The target is a four helix bundle protein from Flavobacteriales.

Target sequence: MKTNIPNSLRYPPIYLKAMEILQLSRHAAYTFVDDLCGLQSDGKEHPGIYFTGDMVQQSVSLGPEILKAEGQTFSEDKRHYAHRVRRLTKLLVATCERIEHSPVQSKDFLQMLKKELKLFKKLQRTWLLTL

Starting binder: MSDKEIFDEFMKEFENFLKEFRKLIKESKLPKKELWEQFLEAEQLFDNFLIILALKNKFTEEELKEFRRKKEEAKEEMKRLIKER

A model of the two together, with the target as the first chain:
């Protein structure tokens, strides 16, 4: 049965999107570190460096939490992990907003990430209602 | 096709699958464990397909919950039918 299944149907679509978000998040973080690296005039790091770390950490967690929800036997447990995914999504959106107000040279990757998060929320809505 | 017509077609395909699977349970010589695994795999494919359809179509909360309810009812029915075979 599995050998003839289209790749787009082999994995939960929300999981595949989470992996794309992680890849984009890592690329964006690489460019933000270049812009935010170094010390400000007062000798302290720009707070945006910590938001960049949060962005990647939150993105790394999406996929595993989705798989945990999918792997539960009981519906109540599925919903428990699904709510964690929703909370992570809200945190990641908020983190992106904080980075958007930081002094980075280019916000192209950030705008791409925000667009992908819109699609992720759309997939999440259907996923949550059909778990 | 309207969004509702697309959802109704999806539900029709799911009902047709259930009908064929009931027949498979009765007629197949496959081990009970393999039948159950095939049902779960097919159920996952319907989940994945619906989520993809929802990217291009607006399905109501009531429609999505209808599928969830039908899916849970079918799961209990198939578990029982396989056990009683």
């Amino acid at each position: 049965m599995k050998t003839n299944i289209p790749n787009s149907l082999r994995y939960p679509p929300i999981y595949l999107k989470a992996m794309e978000i992680l890849q984009l998040s890592r690329h964006a973080a690489y460019t933000f570190v270049d812009d935010l690296c170094g010390l400000q005039s007062d000798g302290k790091e720009h707070p945006g460096i910590y938001f960049t770390g949060d962005m990647v950490q939150q993105s790394v967690s999406l996929g595993p939490e989705i798989l945990k929800a999918e792997g539960q036997t009981f519906s109540e447990d599925k919903r428990h992990y699904a709510h964690r995914v929703r909370r992570l999504t809200k945190l990641l959106v908020a983190t992106c907003e904080r980075i958007e107000h930081s002094p980075v040279q280019s916000k192209d990757f950030l705008q791409m990430l925000k667009k992908e998060l819109k699609l992720f929320k759309k997939l999440q809505r259907t996923w949550l209602l059909t778990l | 096709m309207s969004d509702k017509e697309i959802f109704d077609e999806f539900m029709k395909e799911f009902e047709n699958f259930l009908k064929e699977f009931r027949k498979l349970i009765k007629e197949s010589k496959l081990p009970k464990k393999e039948l159950w695994e095939q049902f779960l795999e097919a159920e996952q494919l319907f989940d994945n397909f619906l989520i993809i359809l929802a990217l291009k179509n607006k399905f109501t909360e009531e429609e999505l919950k209808e599928f969830r309810r039908k899916k849970e009812e079918a799961k209990e029915e198939m578990k029982r039918l396989i056990k009683e075979r």

All structures and changes in binding described here are computed predictions, not laboratory measurements.

Round 1 combines p.Glu41Asn, p.Phe67Ile and p.Glu72Ile, and is strongly disfavored by the calculation. In the parent, Glu41 on binder helix 2 rests against target Lys2, while on helix 3 Phe67 covers target Thr130 and Glu72 grazes Ser75. The variant cannot be placed reliably. Losing the broad aromatic ring may matter, but no change is tested alone.

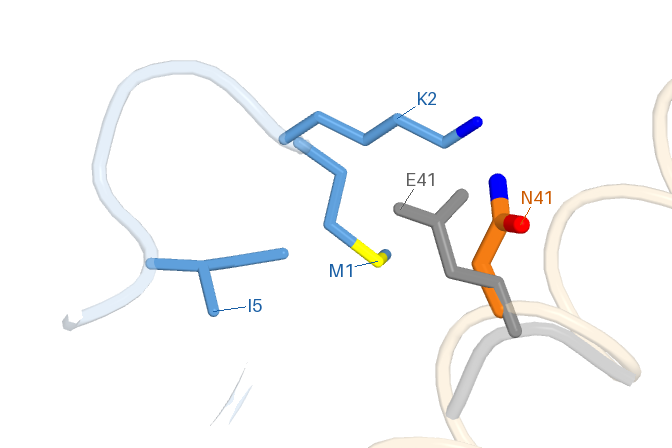
p.Glu41Asn on the parent's pose near target Met1, Lys2 and Ile5, with the old side chain gray, the new orange and target residues blue. These views use one predicted model apiece and draw its polar contacts as dashes; the text goes by what most predictions agree on, which may be fewer bonds.

Round 2 tries p.Asn48Leu, p.Leu55His and p.Glu72Ala, which together are predicted to weaken binding severely. On helix 2, the parent's Asn48 hydrogen-bonds to the backbone of target Leu9, and its Leu55 meets target Leu123. Leucine cannot supply that hydrogen bond, a plausible cost, though no dependable pose emerges to check.

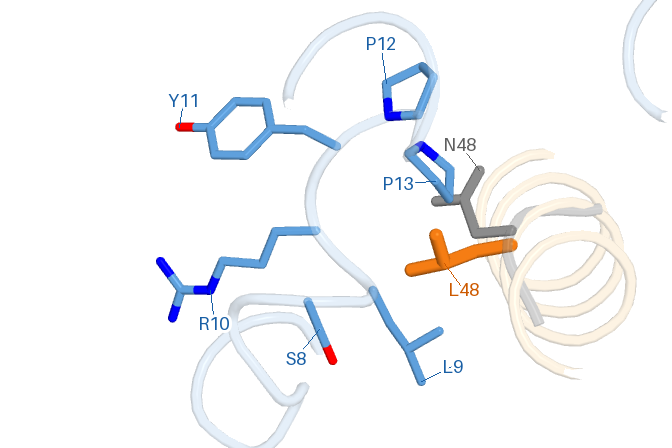
p.Asn48Leu on the parent's pose, beside target Leu9 and Pro13.

With p.Lys65Asn and p.Arg68Gln, round 3 ranks far lower. Both sit on helix 3, where Lys65 brushes target Leu129 and Arg68 lies along Leu129, Thr130 and Leu131. Removing a positive charge near target Arg79 might seem helpful, yet the modelled binding mode becomes uncertain, and the parent's contacts do not settle why.

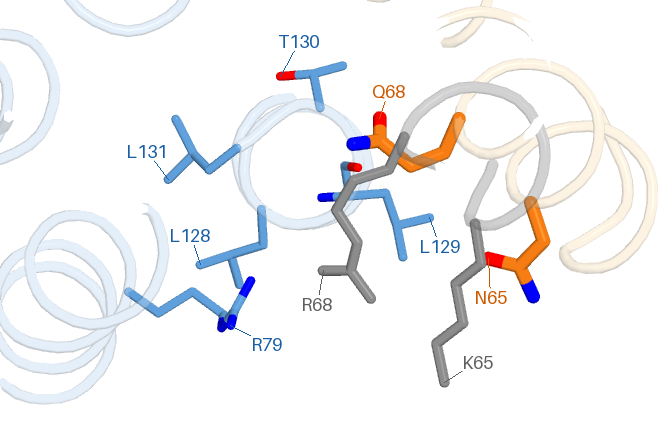
p.Arg68Gln and p.Lys65Asn with target Arg79 and Leu128 through Leu131.

Round 4 pairs p.Ala54Leu with p.Arg68Asn and is predicted to impair binding greatly, leaving no credible pose. The parent's small Ala54, on helix 2, sits against target Thr126, so leucine may crowd that spot. Arg68 is shortened too, which confounds the reading.

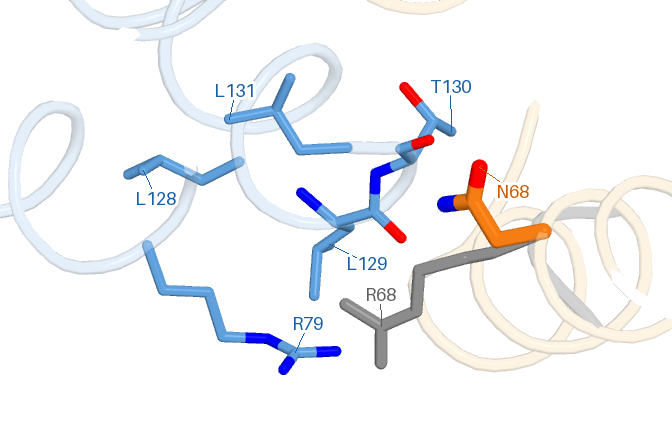
p.Arg68Asn on the parent's pose, near target Arg79 and Leu128 through Leu131.

Round 5 introduces p.Ile52Leu and p.Glu76Tyr and ranks higher, becoming the parent. On helix 2, Ile52 touches target Pro13, whereas Leu52 reaches Leu9 as well, suggesting that its different branching suits this nonpolar patch. Position 76, on helix 3, makes no consistent target contact with either side chain, although a contribution from tyrosine cannot be excluded.

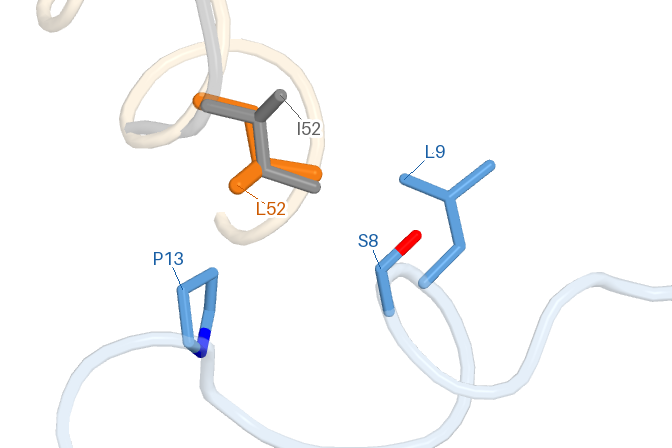
p.Ile52Leu beside target Ser8, Leu9 and Pro13.

In round 6, p.Asn48Gln and p.Leu52Phe are heavily disfavored by the calculation. The parent's Asn48 hydrogen-bonds to the backbone of target Leu9 and Tyr11; the longer glutamine spreads over that stretch but loses the bonds. Phe52 keeps Leu9 and gives up Pro13. Binder Phe49 gains target Ile5, but binder Ile51 and Ala54 leave Thr126, as though the larger side chains displace the helix.

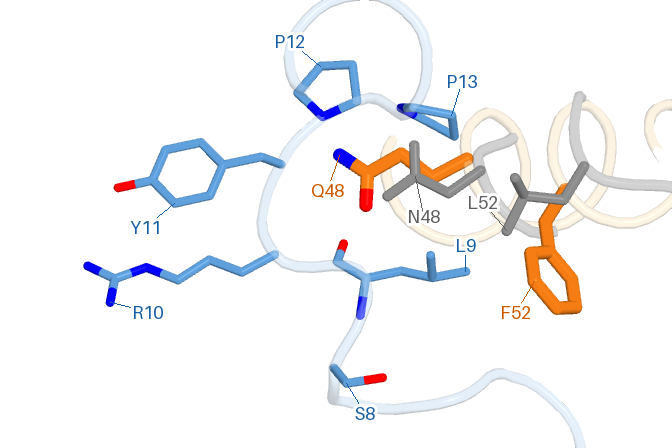
p.Asn48Gln and p.Leu52Phe along target Ser8 through Pro13.

Round 7, p.Leu50Asp with p.Ala54Phe, ranks much lower and yields no trustworthy complex. The parent's Leu50, on helix 2, only skims target Thr126 and Thr130. Aspartate could put a charge in a partly sheltered place, while phenylalanine may be too bulky where Ala54 meets Thr126.

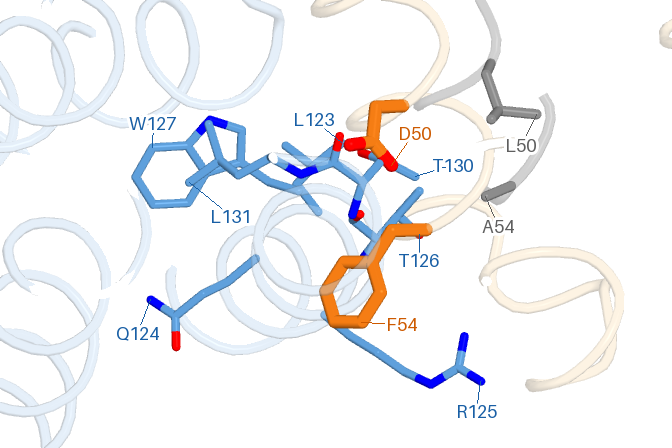
p.Ala54Phe and p.Leu50Asp on the parent's pose, near target Thr126, Trp127 and Thr130.

For round 8, p.Leu52His, p.Leu55Lys and p.Phe59Trp are predicted to weaken binding sharply. The parent's Leu52 contacts target Leu9 and Pro13, its Leu55 contacts Lys122 and Leu123, and its loop residue Phe59 hydrogen-bonds through the backbone to Arg125. The variant's placement is unresolved, but lost nonpolar packing and a new lysine beside target Lys122 are possible penalties.

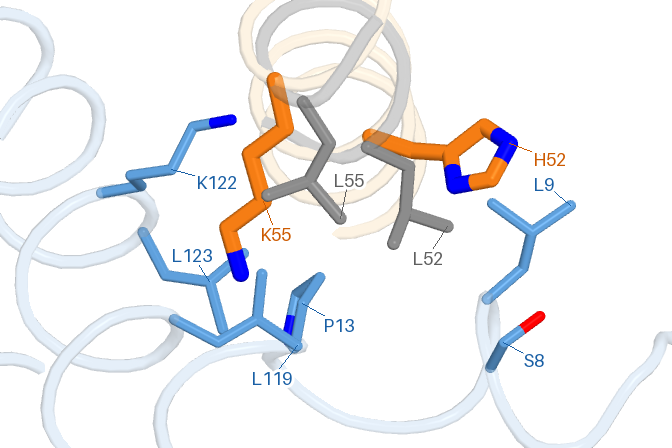
p.Leu52His and p.Leu55Lys on the parent's pose, with target Leu9, Pro13, Lys122 and Leu123.

Round 9 brings p.Asp47Lys, p.Leu55Met and p.Glu72Asn, a set predicted to improve binding and carried forward. On helix 2, Asp47 has no lasting target contact, but the longer, positive Lys47 forms a salt bridge with target Glu70 and leans on Thr130. Met55 retains Leu123 while losing Lys122, and Asn72 hydrogen-bonds to Ser75. Binder Lys71 also gains a bond to target Leu131's backbone, though binder Ala54 and Leu64 ease away from Thr126. The new polar pairings plausibly outweigh the lost packing.

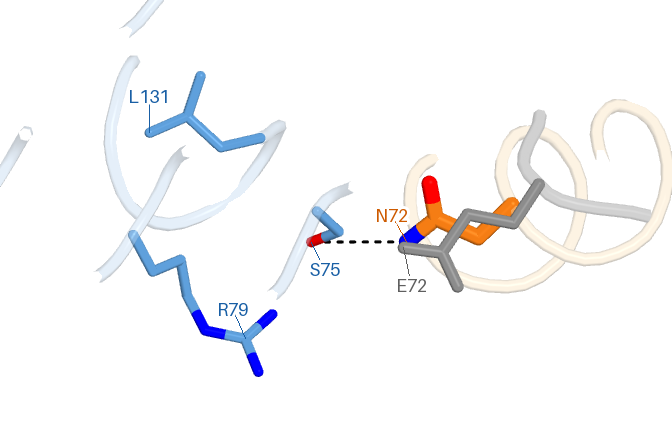
p.Glu72Asn with target Ser75, Arg79 and Leu131.

Round 10 tests p.Leu45Lys and p.Arg68Ser and ranks about level with the parent, which stays. On helix 2, Lys45 keeps leucine's contact with target Ile5, trades Leu9 for Arg10 and hydrogen-bonds to Asn7. Ser68 escapes the repulsion from target Arg79 and shifts a backbone hydrogen bond from Leu128 to Leu129, but covers less surface. Binder Glu13, Phe17 and Phe21 also pick up the target's N-terminus. Gains and losses may cancel; Arg68 appears replaceable in this setting.

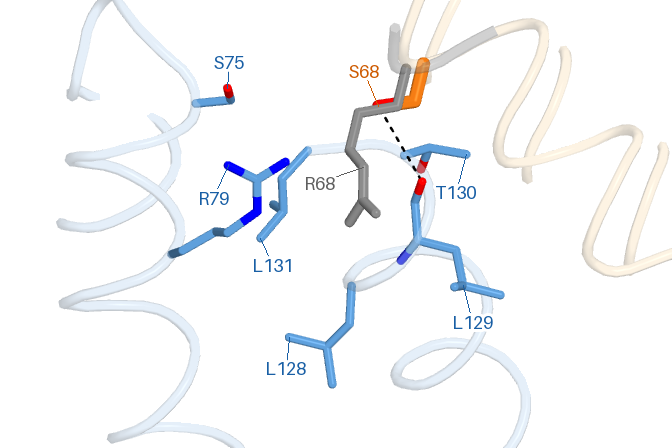
p.Arg68Ser near target Arg79 and Leu128 through Leu131.

In round 11, p.Leu50Ile, p.Ala54Pro and p.Phe67Ile are strongly disfavored, with no settled pose. The parent's Leu50 and Ala54 now only graze target Thr130 and Thr126, respectively, while its Phe67 rests on Thr130. Proline lacks a backbone NH and may distort helix 2, and the ring at 67 is again removed.

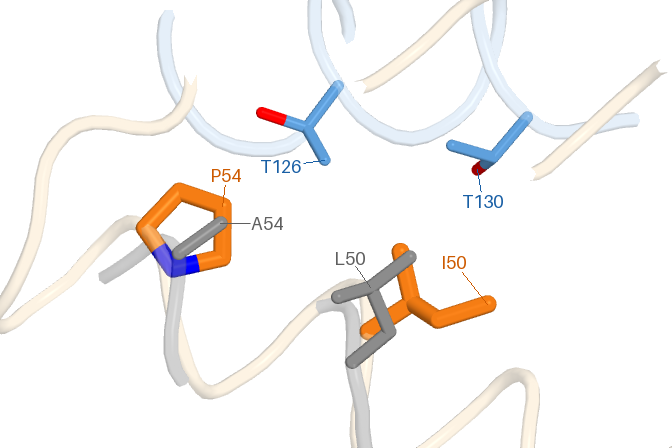
p.Ala54Pro and p.Leu50Ile beside target Thr126 and Thr130.

Round 12 makes p.Met55Trp and p.Asn72Glu and is predicted to strengthen binding, so it becomes the parent. Where Met55 meets only target Leu123, tryptophan spans Leu119, Lys122 and Leu123; its broad ring probably suits the leucines and the lysine's hydrocarbon stem. The restored Glu72 lies against target Ser75 and hydrogen-bonds to its backbone. Binder Lys75 also moves clear of the like-charged target Lys78. Either change could contribute.

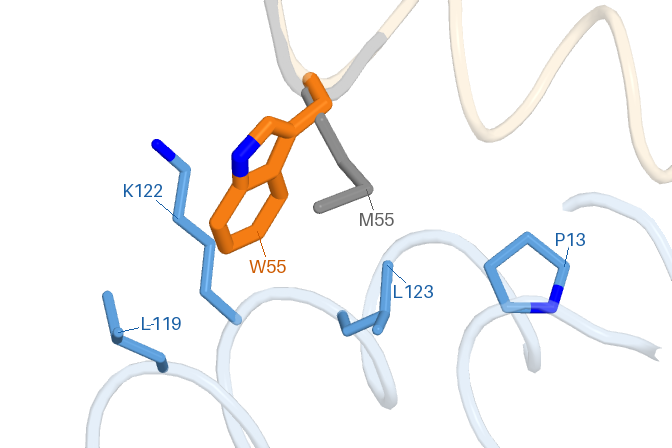
p.Met55Trp with target Pro13, Leu119, Lys122 and Leu123.

With p.Gln44Arg, p.Ile51Val and p.Trp55His, round 13 leaves predicted binding essentially unchanged and is not kept. Position 44, on helix 2, remains marginal near target Glu70. Val51 holds target Pro13 and Thr126 but loses Trp127, and His55 retains only Leu123. The contacts do not explain why this thinner packing is tolerated, but histidine at 55 now looks an unlikely sole cause of the round 2 result.

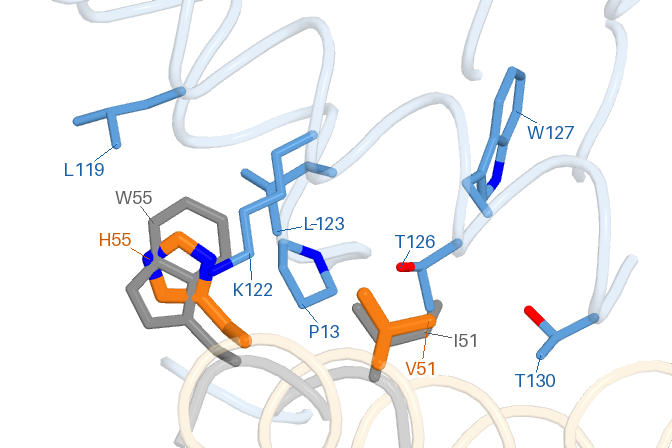
p.Ile51Val and p.Trp55His near target Pro13, Leu123, Thr126 and Trp127.

Round 14 applies p.Lys47Arg and p.Ile51Leu, and the calculation has no clear preference, so the parent stands. Arg47 preserves the salt bridge to target Glu70 but approaches the positive Lys78 and loses Leu131. Leu51 adds target Thr130 to isoleucine's contacts as binder Phe67 withdraws from it. These conservative swaps seem mainly to redistribute the packing.

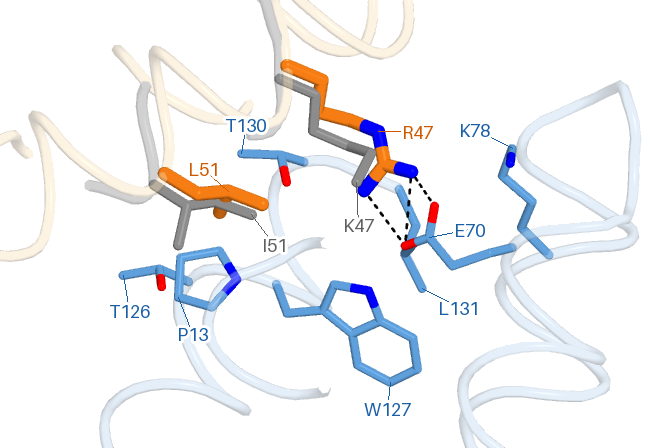
p.Ile51Leu and p.Lys47Arg with target Pro13, Glu70, Lys78, Trp127 and Thr130.

In round 15, p.Gln38Trp and p.Lys65Leu rank alongside the parent and are set aside. On helix 2, Gln38 scarcely reaches target Met1, and tryptophan finds no regular partner. Leu65 rests on target Leu129 just as lysine does, suggesting that hydrocarbon matters more than charge there.

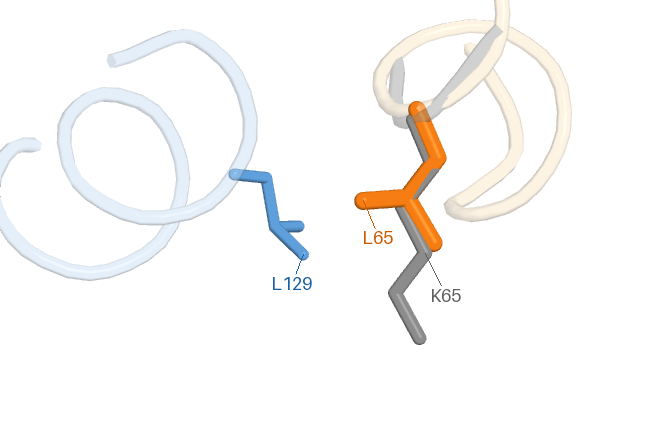
p.Lys65Leu beside target Leu129.

Round 16, with p.Gln38Met, p.Leu45Ile and p.Glu73Arg, has little predicted effect on binding and is not adopted. Ile45 reproduces leucine's nonpolar contacts with target Ile5 and Leu9. Neither Met38 nor Arg73, on helix 3, engages the target consistently, which fits the neutral outcome.

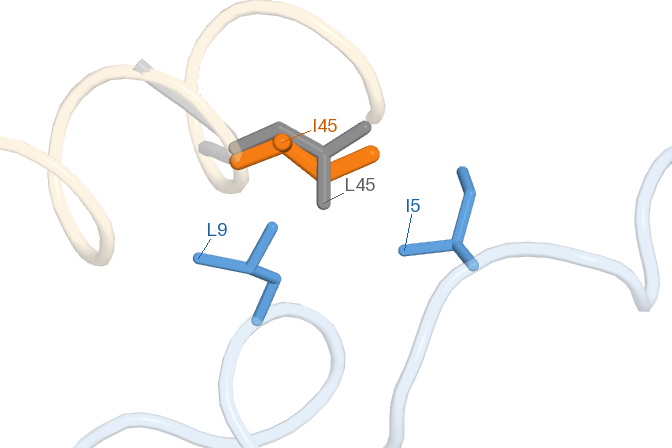
p.Leu45Ile with target Ile5 and Leu9.

Round 17 combines p.Ala54Val, p.Leu64Lys and p.Glu72Ser and ranks far lower, without a reliable pose. On helix 3, the parent's Leu64 sits against target Leu129 and Thr130, where a charge may be unwelcome. Valine adds bulk near target Thr126 and is a poorer helix former than alanine, while serine may fall short of Ser75.

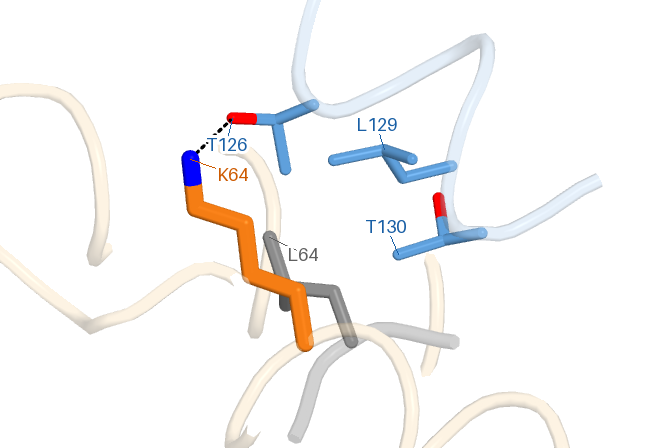
p.Leu64Lys near target Thr126, Leu129 and Thr130.

The best design overall comes from round 12. It carries p.Asp47Lys, p.Ile52Leu, p.Leu55Trp and p.Glu76Tyr, ranks far higher than the start, and has a confidently predicted interface.

Final binder: MSDKEIFDEFMKEFENFLKEFRKLIKESKLPKKELWEQFLEAEQLFKNFLILLAWKNKFTEEELKEFRRKKEEAKYEMKRLIKER

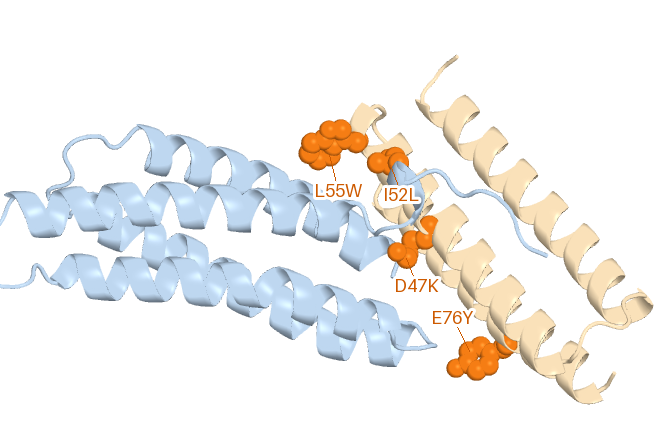
The final complex, with the target pale blue, the binder pale orange and the side chains that differ from the start as orange spheres.

Against this target, the predictions favor a largely nonpolar face on binder helix 2, with well-placed polar partners. Asn48 bonds to target Leu9's backbone, a positive side chain at 47 pairs with Glu70, and leucine at 52 covers Pro13. An aliphatic residue at 51 meets target Pro13 and Thr126, while Trp55 spans Leu119, Lys122 and Leu123, though histidine is tolerated in one combination.

On helix 3, the favored design holds the target's C-terminal stretch with Leu64, Phe67 and Arg68, hydrogen bonds from Lys71, and a salt bridge from Glu61 to target Arg125. Binder Glu72, Lys75 and Tyr76 engage target Thr73 through Ser75, with the tyrosine now on Phe74. Binder positions 38, 45, 65 and 73 appear to allow some variety.

The predictions argue against replacing Asn48, Ala54 or Phe67, putting phenylalanine or histidine at 52, or introducing charge at 50 or 64. Each of these appears only alongside other changes, so they are cautions rather than isolated effects.